Shaping a nanobody against ribulokinase

How does a binder hold on to a surface where acidic, basic and nonpolar side chains lie side by side? That is the problem posed by this patch of helices and loops on ribulokinase from Alphaproteobacteria, since covering the nonpolar parts can also strip water from the charges. Every structure and binding effect described here is computed, and none has been measured.

The target sequence is: MALIAGTSTCVMALSDGPRPVPGVWGPYLGAVLPGLWLAEAGQSATGALLDHIIAWHGAGGVPEADMHRRICTRIDELRAVEGPHLAGRLHVLPDFHGNRSPLADPRAVGVVSGLTLDASFDSLCRLYFRTCVGIALGIRHIVDALDAGGFRIDTLHVAGGHLKNPLLMELYADAAGCTVVASAAEDAVLLGSAMVAATAAGLHPDLGAAATAMDQGGDTRAPDPAAAQRFDVDYGIFLAMHAQRREIDAMSD

The starting nanobody is: EVQLVESGGGVVQPGGSLRLSCAASGFTFIIYVMSWVRQAPGKGPEWVSSIDTLGNIILYADSVKGRFTISRDNSKNTLYLQMNSLRPEDTALYYCAKEARPGRLGSDYSSQGTLVTVSS

In silico complex, binder last:
Amino acid sequence: MALIAGTSTCVMALSDGPRPVPGVWGPYLGAVLPGLWLAEAGQSATGALLDHIIAWHGAGGVPEADMHRRICTRIDELRAVEGPHLAGRLHVLPDFHGNRSPLADPRAVGVVSGLTLDASFDSLCRLYFRTCVGIALGIRHIVDALDAGGFRIDTLHVAGGHLKNPLLMELYADAAGCTVVASAAEDAVLLGSAMVAATAAGLHPDLGAAATAMDQGGDTRAPDPAAAQRFDVDYGIFLAMHAQRREIDAMSD
Amino acid sequence: EVQLVESGGGVVQPGGSLRLSCAASGFTFIIYVMSWVRQAPGKGPEWVSSIDTLGNIILYADSVKGRFTISRDNSKNTLYLQMNSLRPEDTALYYCAKEARPGRLGSDYSSQGTLVTVSS
Repeated sequence: MALIAGTSTCVMALSDGPRPVPGVWGPYLGAVLPGLWLAEAGQSATGALLDHIIAWHGAGGVPEADMHRRICTRIDELRAVEGPHLAGRLHVLPDFHGNRSPLADPRAVGVVSGLTLDASFDSLCRLYFRTCVGIALGIRHIVDALDAGGFRIDTLHVAGGHLKNPLLMELYADAAGCTVVASAAEDAVLLGSAMVAATAAGLHPDLGAAATAMDQGGDTRAPDPAAAQRFDVDYGIFLAMHAQRREIDAMSD
Repeated sequence: EVQLVESGGGVVQPGGSLRLSCAASGFTFIIYVMSWVRQAPGKGPEWVSSIDTLGNIILYADSVKGRFTISRDNSKNTLYLQMNSLRPEDTALYYCAKEARPGRLGSDYSSQGTLVTVSS
């Protein structure tokens, strides 16, 4: 699966036959390669959401590259002292600009659970970290939708501006539970297509093995099993929050 | 330990209905895609239906579309299959399965299943 990840995120998955998935665009025959079907998904705000969090929080400001870097540095310091699962009571649904996938709900709104009166820069860093977790869990939600449709997604080929954010790259691996490969945008789509075709032809036992055999230069990160167990708990909460938002929205109508 | 316990099978006449249940324990049910699989006598396993984590995405095999309905209750850790307009060819041992993504170990399901027999 390829992620073209910037201010928003475009998600592309290929299959050897038509695999329609509700809330996902397609499938489209031959859109990327002859004889392969394309499913398109996305998150409407990812980098734009992180910029919004910086601009919105009282300890934030202008969401420039230096501010993102300062926040990520402080998150690393906080995790070194407090442990890897920073701000475990803070939970974010990242649908601040609707949910394109898997819900196809342009009226969906973001949710933040676990706010306090802490207005410090460290509070901004905790919210930023948990927003990154929410974005990665949103990708997991899309992967689960595709898996229900008969895809078998084990690898994310990530391209675009998110490659400059090592926190997001870590969380795509650990929270989404996929192997992450850093790639150029055109290479991510083509390499994912070639891996699907090779796996369908029986040249490799699965897409993970195909990715390893065909990758010649991209950084690869496997999920950390201990982190993945902690994020399984967060994902259960994330899904429960989705159910609660539906109830609240129904009551508000 | 992952446990999946199927129930609700039995003998029914053609055109009849049954509701299967699968009680899940030993794992966080809400985070998994769940499926029904059946195995007719002398045949290999056949995928029947899948349902995503929140029940937003549901798929059926062509052979059961319009007759079978998959659902889940995440508060009770239970998967369901409502089977209507049953046919003799639906006779099989029915299993529930916890789907696992590649890179996650342990797709575990009960080997017992629940027997459905459709005969006059």

Residues are numbered sequentially along each chain, not by an antibody scheme. The start, which has no reliably predicted position on the target, is the first running best.

What does Ile57Leu + Arg101Tyr + Pro102Ala do to the binder's affinity? Predicted affinity decreases, so the start is kept. Neither design can be placed with confidence, which leaves no contacts to explain the loss.

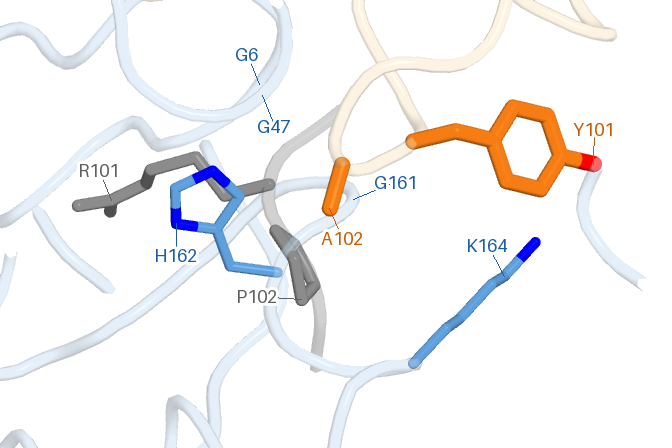
Arg101Tyr and Pro102Ala are overlaid near target Gly161, His162 and Lys164, with old side chains gray, new ones orange and target residues blue. These views use one predicted model apiece and draw its polar contacts as dashes; some don't hold up in repeat predictions, and the text doesn't count them.

In which direction does Val33Pro + Pro102Glu push binding? Downward, by prediction, and the start stays. Adding one proline and removing another could alter the backbone's shape, but the pose remains too uncertain to say.

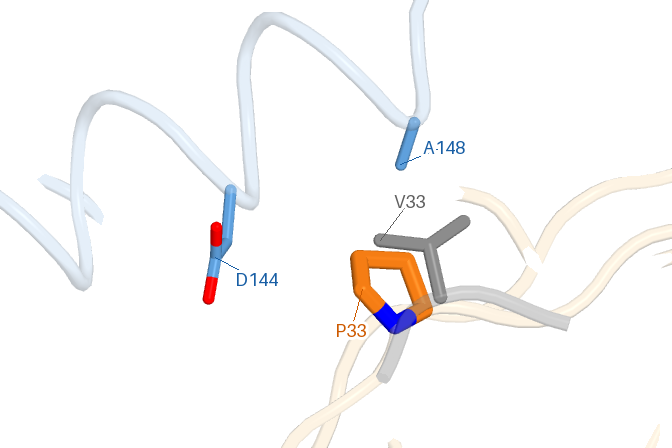
Val33Pro is shown with target Asp144 and Ala148.

Does the binder attach better after Ser50Lys? Yes, it is predicted to, and this becomes the running best. The binder now takes a definite pose, with Lys50 resting against target Ala148. Lysine probably spans a gap that serine cannot, and its positive charge may suit a helix that also carries target Asp144 and Asp147.

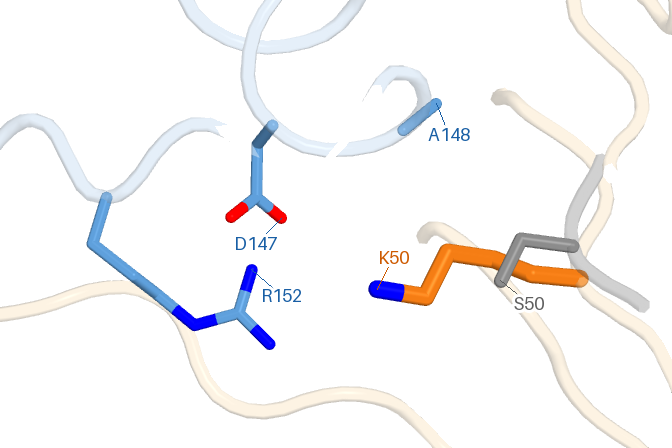
Ser50Lys is shown with target Asp147, Ala148 and Arg152.

How does Asn56Asp affect affinity? Computed affinity increases, and the mutation is kept. Asn56 only grazes target Pro22, Leu103 and Arg246, whereas Asp56 forms a salt bridge with that arginine. The two side chains are almost the same size, so the new negative charge is the likely reason.

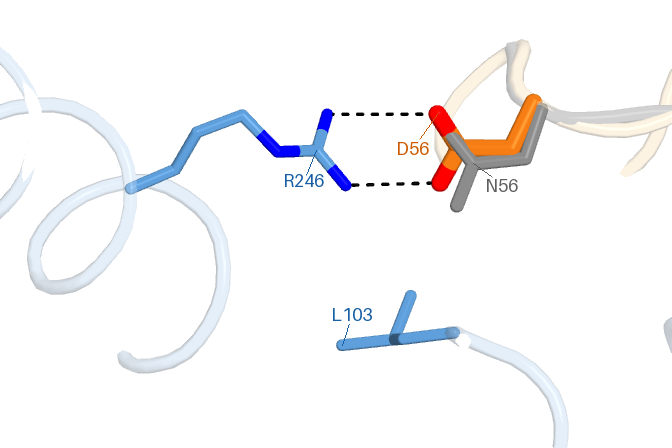
Asn56Asp appears beside target Leu103 and Arg246.

Which way does Lys50Asp + Arg101Tyr move binding? Sharply downward in the prediction, so both are dropped. Beforehand, Lys50 touches target Ala148 and hydrogen-bonds to the backbone of Asp147, while binder Arg101 lies near the like charge of target Arg140. Afterward there is no dependable pose. A short acid beside an acidic stretch of helix is a plausible cause, though the two mutations are not separated.

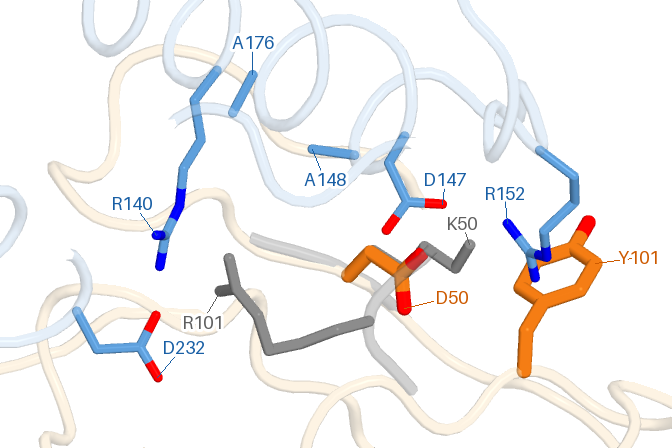
Lys50Asp and Arg101Tyr are overlaid near target Arg140, Asp147, Ala148 and Arg152.

Is attachment better with Ile57Phe + Leu105Pro? Yes, modelled attachment improves, and both carry forward. Like isoleucine, Phe57 lies against target Val21, Pro22 and Ala145, but it trades Ala148 for the target's Pro102. Aromatic rings often sit well against prolines, which may help here. Binder Pro105 just brushes target Pro225, where leucine has no lasting contact. Either mutation could account for the gain.

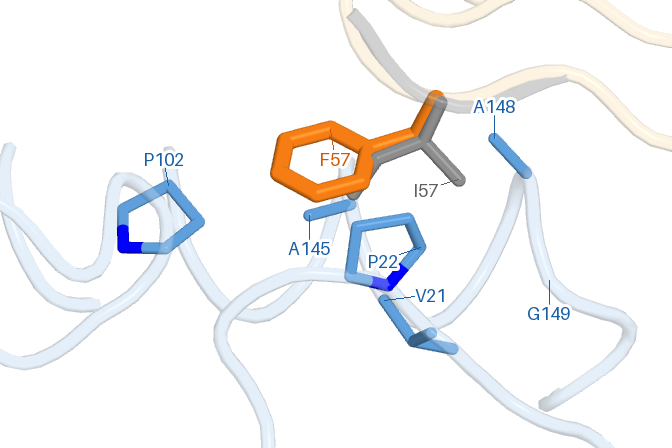
Ile57Phe is shown among target Val21, Pro22, Pro102 and Ala145.

What effect does Ile31Trp have on affinity? Predicted affinity falls steeply, and the running best stands. Ile31 fits against target Asp232 and Tyr235, while the tryptophan variant cannot be placed reliably. The large indole probably lacks room against this helix.

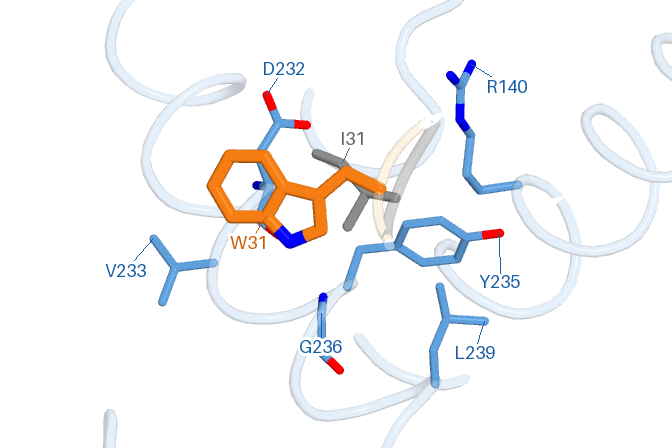
Ile31Trp appears with target Asp232, Tyr235, Gly236 and Leu239.

Where does Thr53Val + Glu99Arg + Arg101His push binding? Upward, as computed, and all three join the running best. Val53 keeps threonine's contacts with target Asp144 and Leu239, with a methyl in place of the hydroxyl. Glu99 faces the like charge of target Asp147, and Arg99 turns that into a salt bridge, although it sits near target Arg152. His101 gives up arginine's salt bridge to target Asp144 but escapes its repulsion with Arg140, touching both only lightly.

Elsewhere, binder Pro102 gains contact with target Arg152, and binder Lys50 loses its hydrogen bond and salt bridge to target Asp147. Better charge matching may explain the net gain, but no single mutation can be credited.

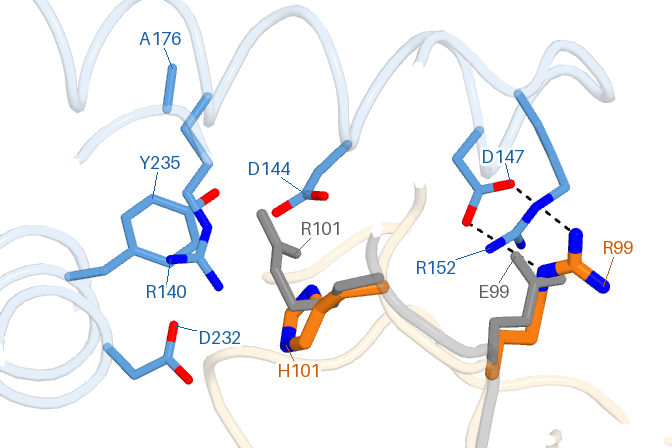
Glu99Arg and Arg101His are shown with target Arg140, Asp144, Asp147 and Arg152.

Does the binder hold on better after Ile31Val + Ile51Arg? No, it is predicted to hold far less well, and neither is kept. Val31 still meets target Asp232 and Tyr235 and adds a backbone hydrogen bond to Arg140, while Arg51 loses isoleucine's faint contact with target Ala148. New polar contacts form elsewhere, but binder Ile30, Val53 and Leu54 lose their packing against target Leu239, Asp144 and His242, respectively. This suggests that the polar gains cannot pay for the lost close fit.

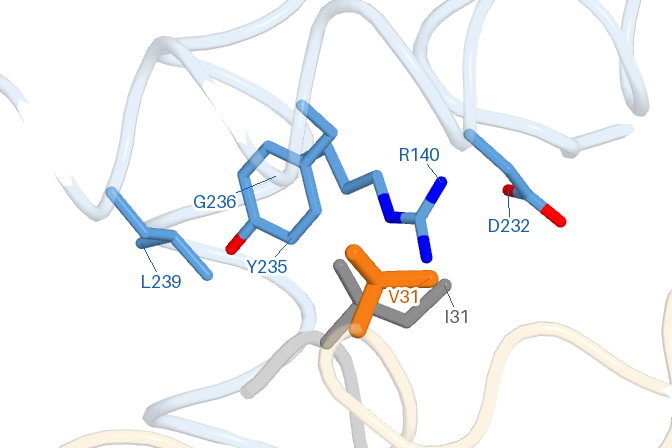
Ile31Val appears beside target Arg140, Asp232 and Tyr235.

What happens to affinity with Ile31Val + Val33Ile + Leu54Pro? Modelled affinity drops greatly, so the running best is unchanged. The original residues all make close contact: Ile31 with target Asp232 and Tyr235, Val33 with target Asp144 and Ala148, and Leu54 with target Leu239 and His242. The variant has no trustworthy pose. Reshaping these contacts may spoil the fit, and proline could also distort its loop.

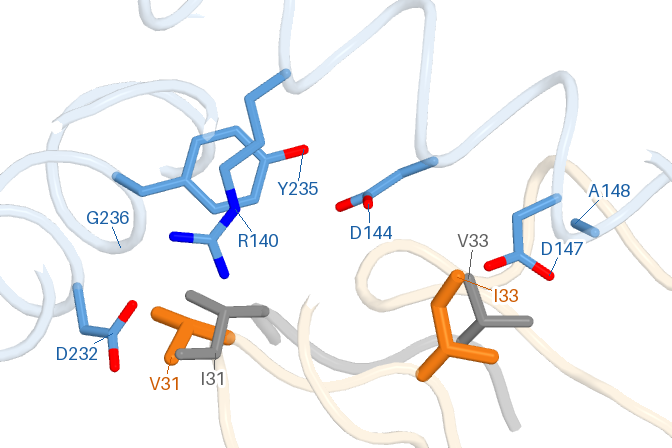
Ile31Val and Val33Ile are shown with target Asp144, Ala148, Asp232 and Tyr235.

In which direction does Ile31Tyr + Asp56Arg send binding? Far downward, by prediction, and both are discarded. The pose becomes uncertain, but each mutation has a likely cost. Arg56 puts a positive charge where aspartate pairs with target Arg246, and Tyr31, like tryptophan, brings a bulky ring where isoleucine meets target Asp232 and Tyr235.

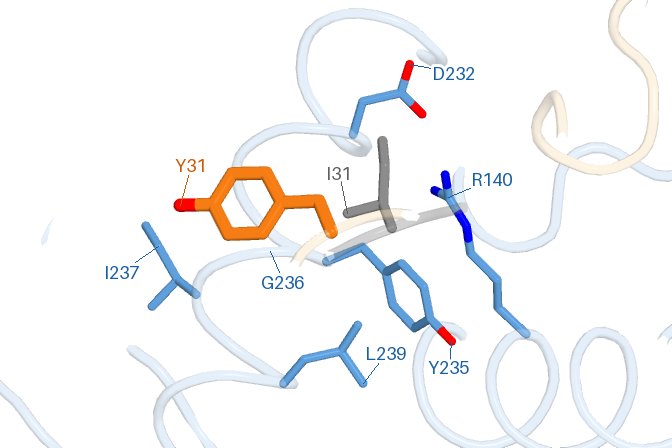
Ile31Tyr appears with target Asp232, Tyr235 and Gly236.

Does Asp52Ser make the binder attach better? No, it is expected to attach less well, so aspartate stays. Asp52 lightly touches target His141, Asp144, Ala145 and Ala148, and serine reaches only the last. Binder Asp56 loses its salt bridge to target Arg246, binder Phe57 exchanges target Pro102 for Gly149, and binder His101 gains a hydrogen bond to target Asp144. Asp52 may therefore matter mainly by positioning its neighbors.

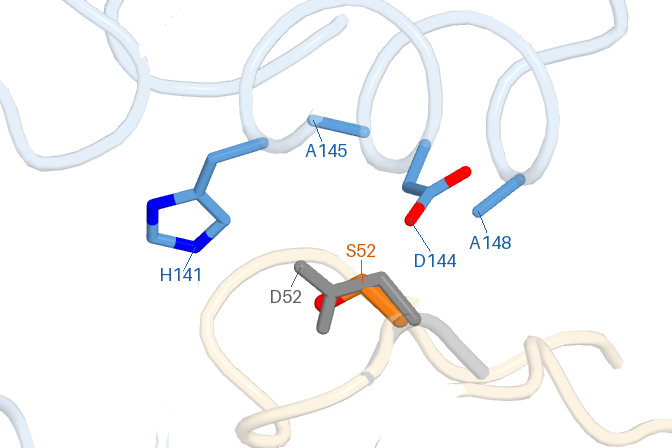
Asp52Ser is shown with target His141, Asp144, Ala145 and Ala148.

How does affinity respond to Asp52Leu + Pro102Tyr? Computed affinity decreases sharply, and the pair is set aside. Before the change, binder Asp52 skims the helix around target Asp144, and binder Pro102 rests on target Arg152 and Asp154. After it, no pose is convincing. Added bulk or the loss of proline's stiffness could be responsible.

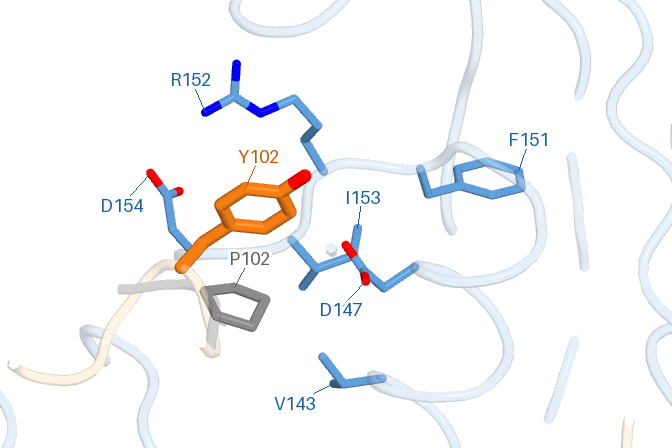
Binder Pro102Tyr appears with target Asp147, Arg152 and Asp154.

Which way does Lys50Phe push binding? Steeply downward in the prediction, so lysine remains. Lys50 now only lies against target Ala148, yet the phenylalanine variant has no settled pose. That contact alone hardly explains so large a loss, but a flexible, positive chain may suit the nearby target acids better than a rigid ring.

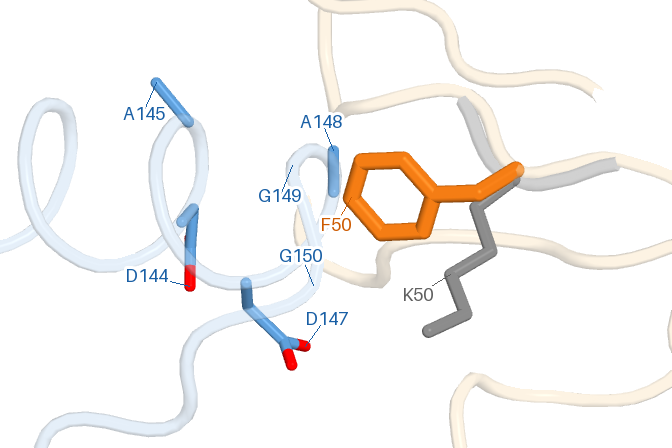
Lys50Phe is overlaid near target Asp144, Asp147 and Ala148.

The best design overall carries Ser50Lys + Thr53Val + Asn56Asp + Ile57Phe + Glu99Arg + Arg101His + Leu105Pro. It is predicted to bind far better than the start, with a confidently modelled interface.

Its sequence is: EVQLVESGGGVVQPGGSLRLSCAASGFTFIIYVMSWVRQAPGKGPEWVSKIDVLGDFILYADSVKGRFTISRDNSKNTLYLQMNSLRPEDTALYYCAKRAHPGRPGSDYSSQGTLVTVSS

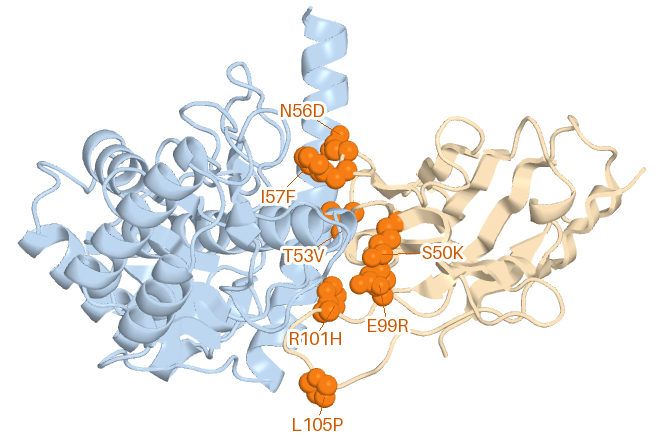
The final complex has the target in pale blue and the binder in pale orange, with side chains that differ from the start as orange spheres.

What, then, does this target want from a binder? The predictions favor matched charges: an acid at binder position 56 for target Arg246 and lysine at 50 beside target Ala148, each supported by a single mutation. The best design also pairs its Arg99 with target Asp147 and its Arg104 with target Asp232, though neither is tested alone.

They also favor a close fit from moderately sized nonpolar side chains. Binder Ile30, Ile31, Val53 and Leu54 cover the target helix bearing Tyr235, Leu239 and His242, and binder Val33 meets target Ala148. The ring of binder Phe57 lies on target Pro102 and Ala145, while the binder's own Pro102 rests against the loop at target Arg152.

The predictions argue against large rings at binder positions 31 and 50, and against replacing Asp52 merely because its contacts look slight. With less certainty, since these changes come with others, they also discourage reversing the charge at 50 or 56, placing arginine at 51 and putting proline at 33 or 54.